Our target was CTP synthetase, with this sequence: MTSTDADTAETNPTNARVIVTGPDEHGLAAELEDRGATVSRIPEIVNSETLAEAGIESAAILVLTDLGEASAIPVAKEHNPDVRAVSYSRQSLPEYAKAQADLAIDPDLLSADVVAEELLG

Our starting minibinder was this: SNAFFEALFMLKKQKNLKLNEPVTLNAKGREFIAYLRRDKNGREYLEVIDVETGETRRFYVEDGVIVLGREVEPVAQ

A model of the two together, with the target as the first chain:
Amino acid sequence: MTSTDADTAETNPTNARVIVTGPDEHGLAAELEDRGATVSRIPEIVNSETLAEAGIESAAILVLTDLGEASAIPVAKEHNPDVRAVSYSRQSLPEYAKAQADLAIDPDLLSADVVAEELLG
Amino acid sequence: SNAFFEALFMLKKQKNLKLNEPVTLNAKGREFIAYLRRDKNGREYLEVIDVETGETRRFYVEDGVIVLGREVEPVAQ
Repeated sequence: MTSTDADTAETNPTNARVIVTGPDEHGLAAELEDRGATVSRIPEIVNSETLAEAGIESAAILVLTDLGEASAIPVAKEHNPDVRAVSYSRQSLPEYAKAQADLAIDPDLLSADVVAEELLG
Repeated sequence: SNAFFEALFMLKKQKNLKLNEPVTLNAKGREFIAYLRRDKNGREYLEVIDVETGETRRFYVEDGVIVLGREVEPVAQ
């Protein structure tokens, strides 16, 4: 079946770099990859060096699933002020990170497939 | 609509949202109207309306971060 013009109405292929830090307990990194994002994982230690190695300077989105590493948000914004910082965790963001975080998402209320679609859509 | 998150990111960049004054957004070709509201307990939230469908989503704002997943009780209007 040949795609119609409606299927190709948008010419913006998904090519976003998304950095996902922390464990992928709810499958968000996998869902992002399934939708064509270039996903870089930082499973534990998040600092200036590991962010740079993961490609923070060209990343569209930084996702944090372990908010014990929330200092990654101000560090990431120093490298890339335009990066969109999203927490995907049952934990609460610490006060020092809230001013620079963009979205805080409860994985119990928004499933990974919905979040991946919305982040990349 | 999968454009709601894009609208939220755009709203996050707005610096001078005024209570109950509409802001119009175009997120990925979809038109939204958004309001900064305050619930009966004084908590701020964003009310985001897809203009085409009327679908409305509401999100608390806590110290500048948009919080998704918590139920918001809207002020009757």

The site centred on a target strand carrying Leu103, Ala104 and Ile105. Val86 and Leu119 extended this hydrophobic patch, and the charged Arg84, Lys98 and Glu118 bordered it. The binder laid its first helix over the patch and paired its fifth strand with the target's backbone.

All structures and binding changes here were predicted by computation, and none was confirmed by measurement. Each round compared a swap with the reference, meaning the best design so far.

## Round 1: L8F

We begin in the binder's helix, where L8F replaced a leucine resting against target Leu103. Predicted binding worsened sharply. No reliable bound arrangement emerged, perhaps because the ring was too bulky for that space.

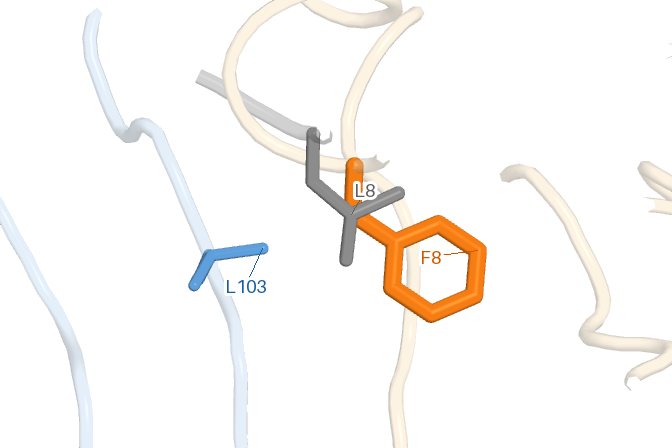
L8F beside target Leu103, with the old side chain gray, the new one orange and the target blue. These views use one predicted model apiece and draw its polar contacts as dashes; only those that persist from model to model count as bonds in the text.

## Round 2: E62Q

E62Q changed a fourth-strand glutamate that grazed target Lys98. After this swap, the binder showed a loss in predicted affinity. Gln62 kept no stable contact, although binder Val65 picked up target Leu93. Removing a negative charge near the lysine probably cost some attraction.

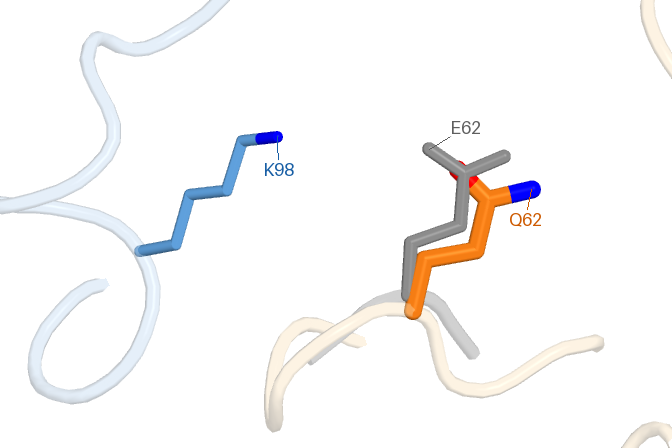
E62Q with target Lys98.

## Round 3: E6D

E6D shortened a helix glutamate that formed a salt bridge with target Arg84. Relative to the reference, it made the modelled interaction far weaker. The binder could not be placed with confidence. Aspartate kept the charge, so the likely problem was reach.

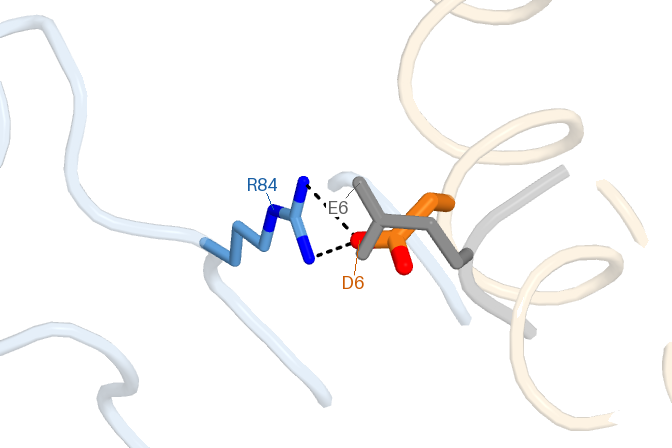
E6D with target Arg84.

## Round 4: L68N

L68N altered a fifth-strand leucine that touched target Leu103, Ile105 and Leu110 and shared a backbone hydrogen bond with Ala104. The target was predicted to find this a much looser partner. No convincing complex formed, suggesting that a polar amide suited those hydrophobic neighbours poorly.

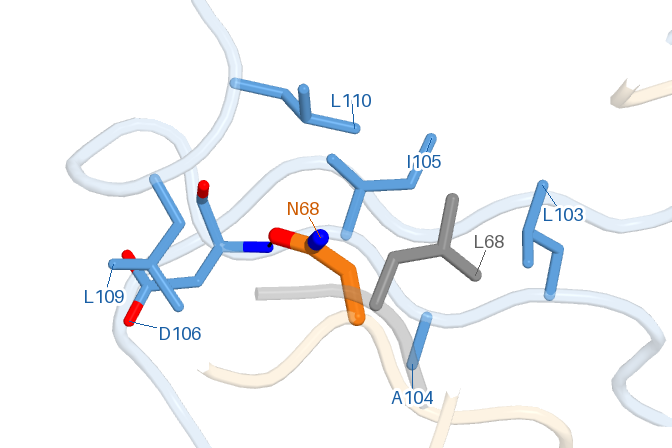
L68N among target Leu103, Ala104, Ile105 and Leu110.

## Round 5: E62W

E62W put tryptophan in place of the glutamate skimming target Lys98. Computed binding worsened. For all its size, Trp62 only brushed the same lysine. As with glutamine, the missing negative charge was a plausible cause.

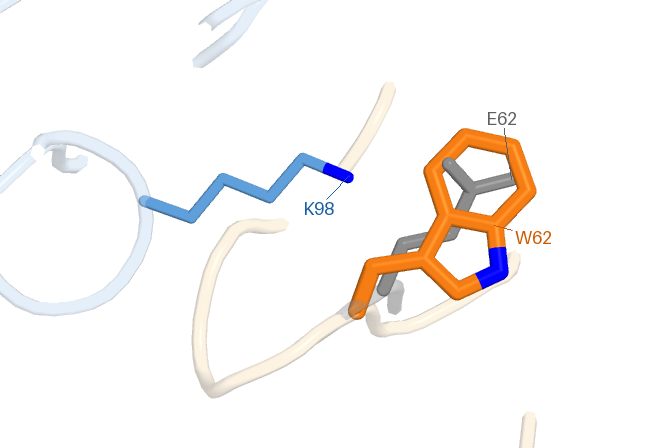
E62W with target Lys98.

## Round 6: F9V

F9V replaced a helix phenylalanine nestled against target Arg84, Val86, Asp102, Leu103 and Leu119. Afterwards, the binder showed a large loss in predicted affinity. It found no dependable position, presumably because valine could not fill the ring's space.

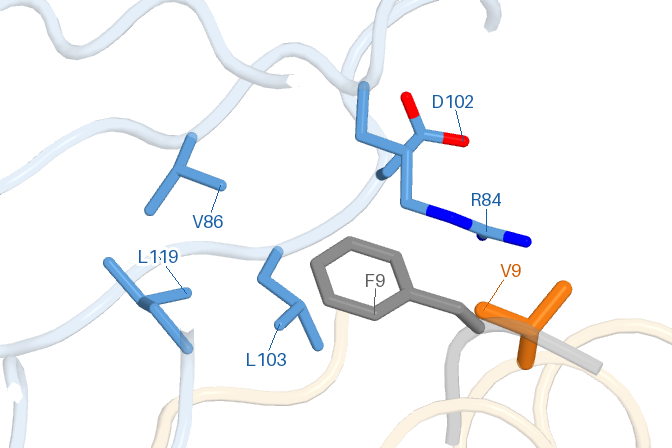
F9V among target Arg84, Val86, Leu103 and Leu119.

## Round 7: K12Q

K12Q changed a helix lysine that hydrogen-bonded to the backbone of target Ala101 and leaned on Asp102. This made the modelled interaction far weaker than the reference's, and the binder's placement became uncertain. Lysine's length and positive charge probably both suited that acidic spot.

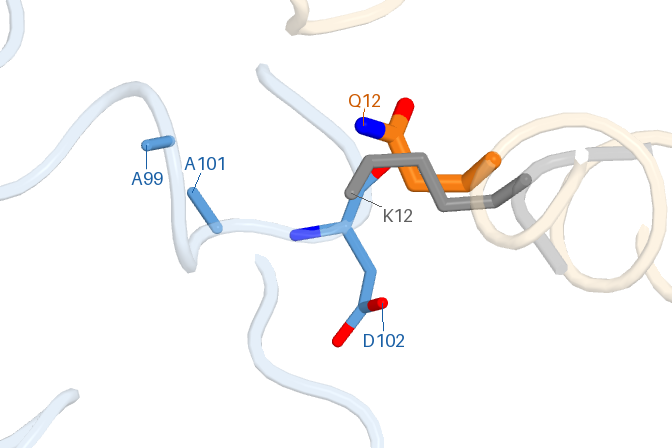
K12Q with target Ala99, Ala101 and Asp102.

## Round 8: K28E

K28E reversed the charge of a loop lysine that touched the target's last residue, Gly121, and hydrogen-bonded to its backbone. The predicted result was a much looser partner, with no trustworthy bound structure. Repulsion from the target's terminal carboxylate was one possible reason.

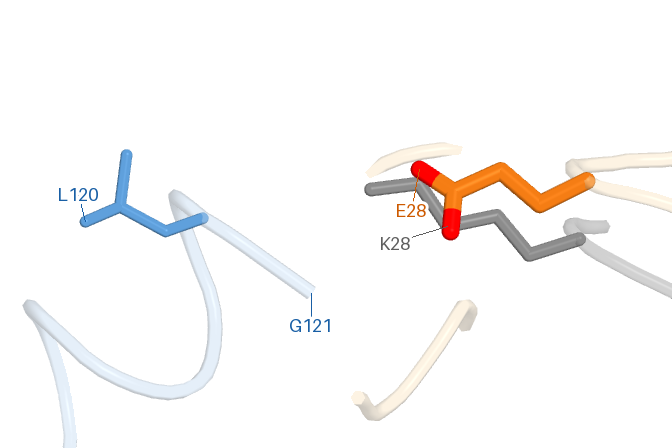
K28E with target Leu120 and Gly121.

## Round 9: I66L

I66L reshaped a fifth-strand isoleucine that lay against target Leu103 and made backbone hydrogen bonds with Asp102 and Ala104. Predicted binding worsened greatly, leaving no clear docking position. Isoleucine branches next to the backbone, which favors strands, so leucine may have supported the pairing less well.

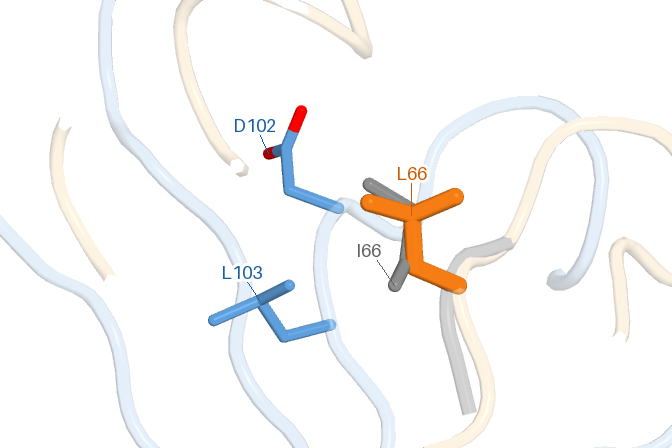
I66L with target Asp102 and Leu103.

## Round 10: F59Y

F59Y added a hydroxyl to a fourth-strand phenylalanine with no lasting target contact. After this swap, the binder showed a gain in predicted affinity and became the reference. Tyr59 made no consistent contact either, so the contacts did not explain the gain.

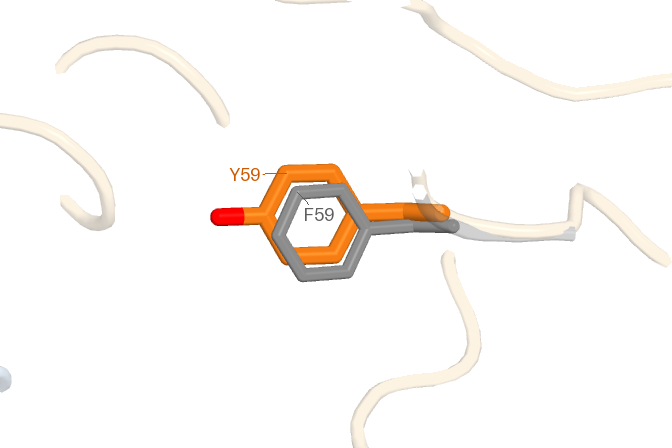
F59Y, with no target residue near enough to draw.

## Round 11: A3L

With Tyr59 carried forward, A3L enlarged a loop alanine that had no regular contact with the target. It made the modelled interaction stronger and was kept. Leu3 reached target Gly121, and binder Asn2 settled against target Glu118. The larger side chain probably added packing at the site's edge.

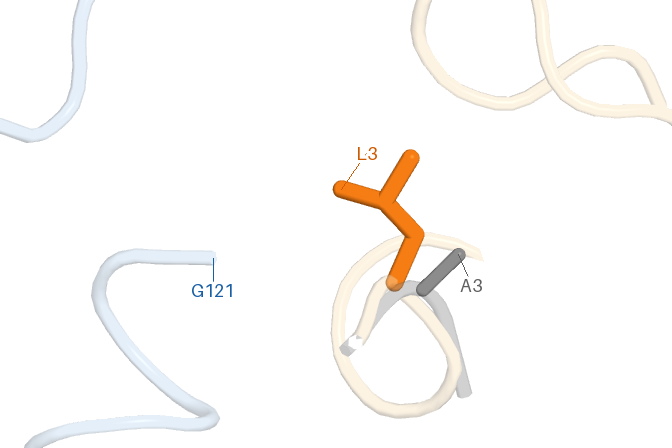
A3L with target Gly121.

## Round 12: K28Y

K28Y replaced the loop lysine, which by now only grazed target Gly121. The target was expected to find this a looser partner. Tyr28 hydrogen-bonded to the backbone of target Thr11, while binder Asn2 left target Glu118. The new bond apparently could not make up for the lost charge and packing.

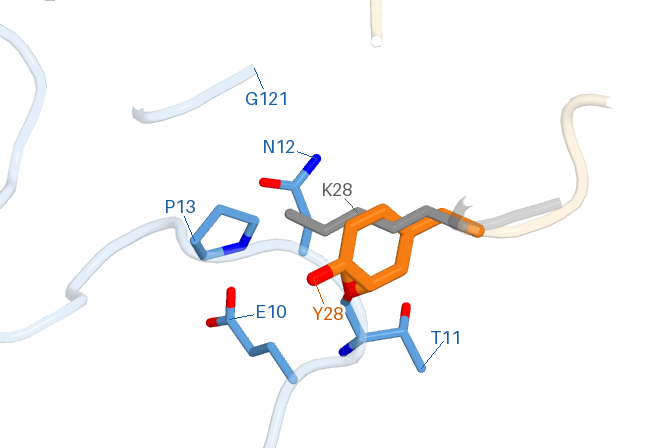
K28Y with target Glu10 through Pro13 and Gly121.

## Round 13: K28H

K28H put histidine in place of that same lysine near target Gly121. Predicted binding worsened. His28 held no stable contact, and binder Asn2 again left target Glu118. Binder Val65 traded target Ala101 for Leu93 and Lys98. Histidine is mostly neutral, so all three replacements pointed to a preference for positive charge.

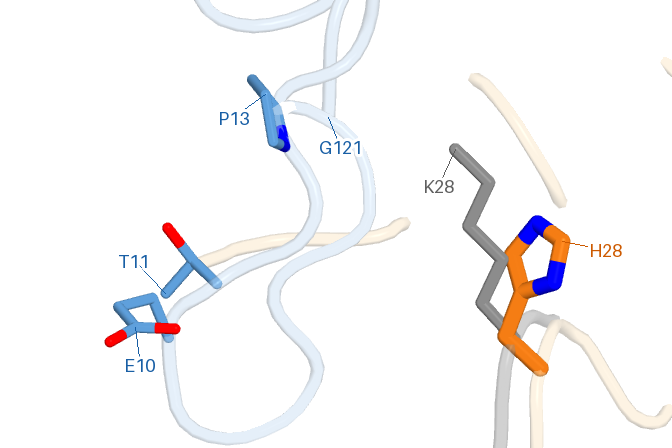
K28H with target Glu10, Thr11, Pro13 and Gly121.

## Round 14: F9V

F9V returned on the updated reference, where the ring still met target Arg84, Val86, Asp102, Leu103 and Leu119. The binder again showed a large loss in computed affinity and could not be reliably positioned. Its Leu3 and Tyr59 evidently did not compensate for the missing ring.

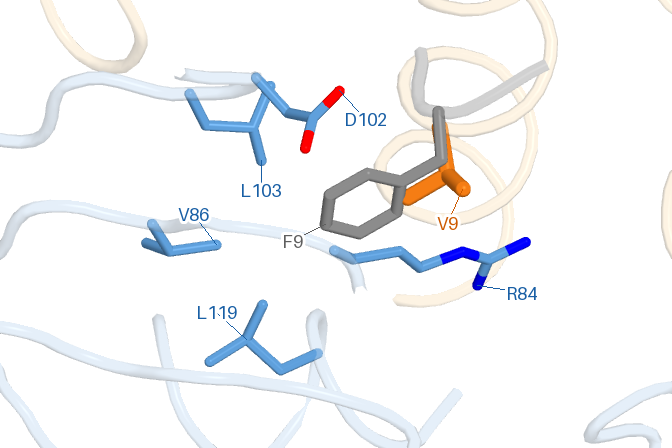
F9V laid onto the earlier design's pose, among target Arg84, Val86, Leu103 and Leu119.

## Round 15: L68V

L68V trimmed the strand leucine touching target Leu103, Ile105 and Leu110. Relative to the reference, it made the predicted interaction stronger, and it was carried forward.

Val68 gave up Leu110 but kept the other packing and the backbone bond to target Ala104. Binder Phe5 gained a backbone hydrogen bond to target Glu118, and binder Val65 reached target Lys98. Unlike asparagine, valine is hydrophobic and favors strands, so it may have steadied the pairing.

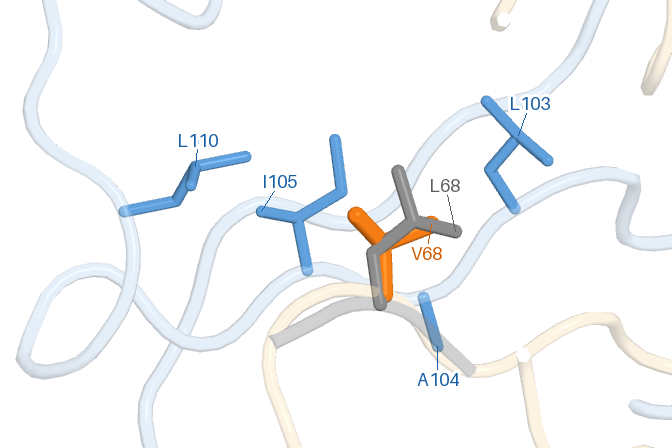
L68V among target Leu103, Ala104, Ile105 and Leu110.

## Round 16: F9Y

F9Y added a hydroxyl to the ring seated among target Arg84, Val86, Asp102, Leu103 and Leu119. The target was predicted to find this a far looser partner. Tyr9 lost Val86 and Leu119, and binder Phe5 lost its hydrogen bond to target Glu118. The pocket seemed to have no room for a polar tip.

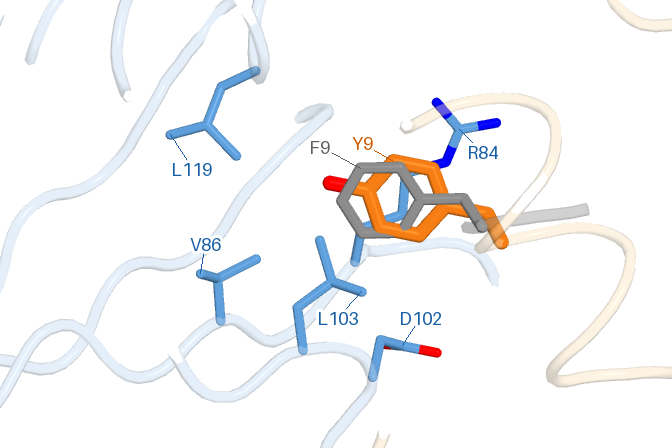
F9Y among target Arg84, Val86, Leu103 and Leu119.

## Round 17: F5L

F5L replaced a helix phenylalanine covering target Leu103, Ile105, Glu118 and Leu119. Modelled binding worsened steeply. Leu5 still touched Glu118 and Leu119, but lost Leu103, Ile105 and the hydrogen bond to Glu118. Leucine was probably too small to span the target's helix and strand.

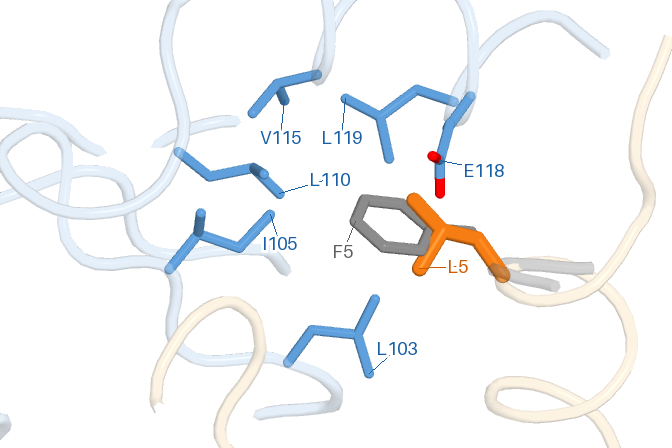
F5L among target Leu103, Ile105, Glu118 and Leu119.

## Round 18: F5Q

F5Q exchanged that same ring, lying between the target's helix and strand, for glutamine. The binder showed a large loss in predicted affinity. Gln5 made no lasting contact and the binder shifted, separating its Leu3, Glu6 and Leu8 from target Gly121, Arg84 and Leu103, respectively. The ring had likely anchored this whole stretch.

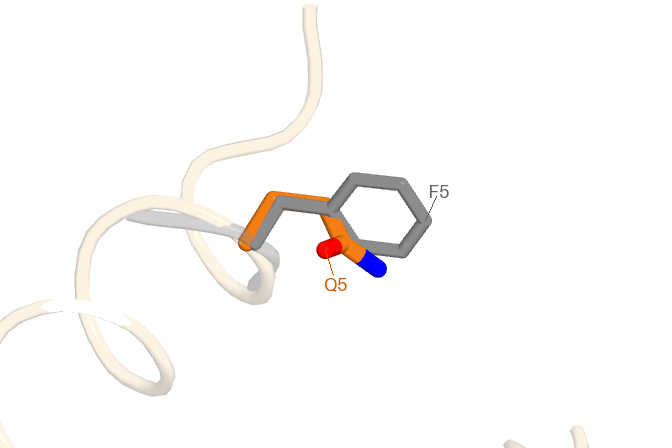
F5Q, with the old binder laid onto the new pose and no target residue near enough to draw.

## Round 19: R57N

R57N replaced a fourth-strand arginine salt-bridged to target Glu118. It made the computed interaction neither appreciably stronger nor weaker, and the reference stayed. Asn57 had no stable contact, but binder Phe4 gained a backbone hydrogen bond to target Glu118, and binder Phe5 met target Leu110. These may have offset the lost bridge.

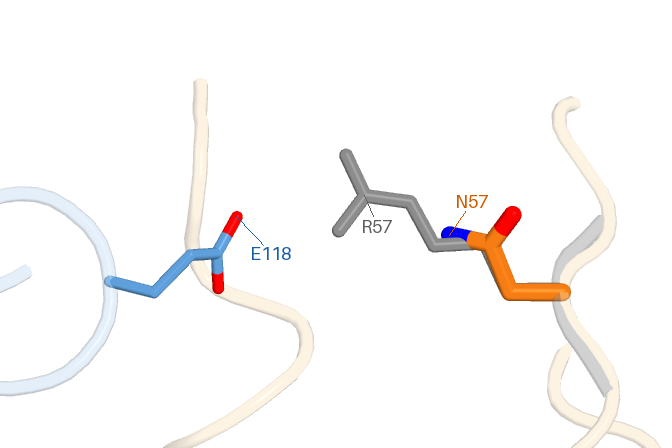
R57N with target Glu118.

## The overall picture

The best design combined A3L+F59Y+L68V and was predicted to bind far better than the start. Here is its sequence: SNLFFEALFMLKKQKNLKLNEPVTLNAKGREFIAYLRRDKNGREYLEVIDVETGETRRYYVEDGVIVVGREVEPVAQ

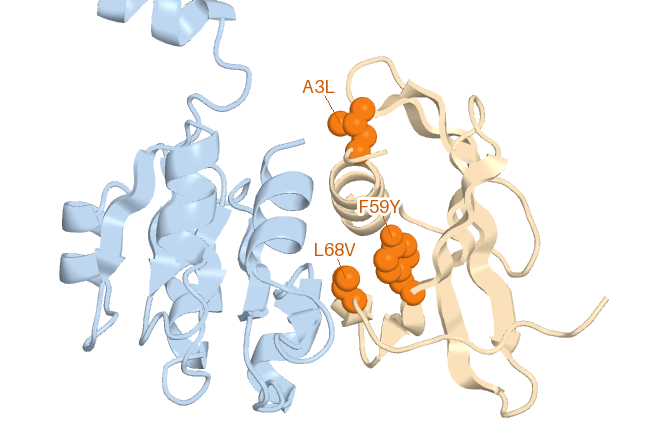
The final complex, with the target pale blue, the binder pale orange and the side chains changed by A3L+F59Y+L68V as orange spheres.

So what did this target want from a binder? The predictions favored phenylalanines at binder positions 5 and 9, covering the hydrophobic patch around target Leu103 and Leu119, with leucine at position 8 beside them. Along the paired strand, they favored hydrophobic side chains branched next to the backbone, as in binder Ile66 and Val68.

Around that core, they favored binder Glu6 reaching target Arg84, binder Lys12 beside target Ala101 and Asp102, binder Lys28 near the target's C-terminus, and binder Glu62 near target Lys98. The binder's Leu3 helped at the edge, Tyr59 helped for reasons unseen, and Arg57 appeared replaceable.

The predictions argued against shrinking either anchoring ring or making it polar, against a bulky ring at position 8 or a polar amide at 68, and against giving up the charges at 12, 28 and 62. They also urged care with swaps that look conservative, since E6D, I66L and F9Y each carried a large predicted cost.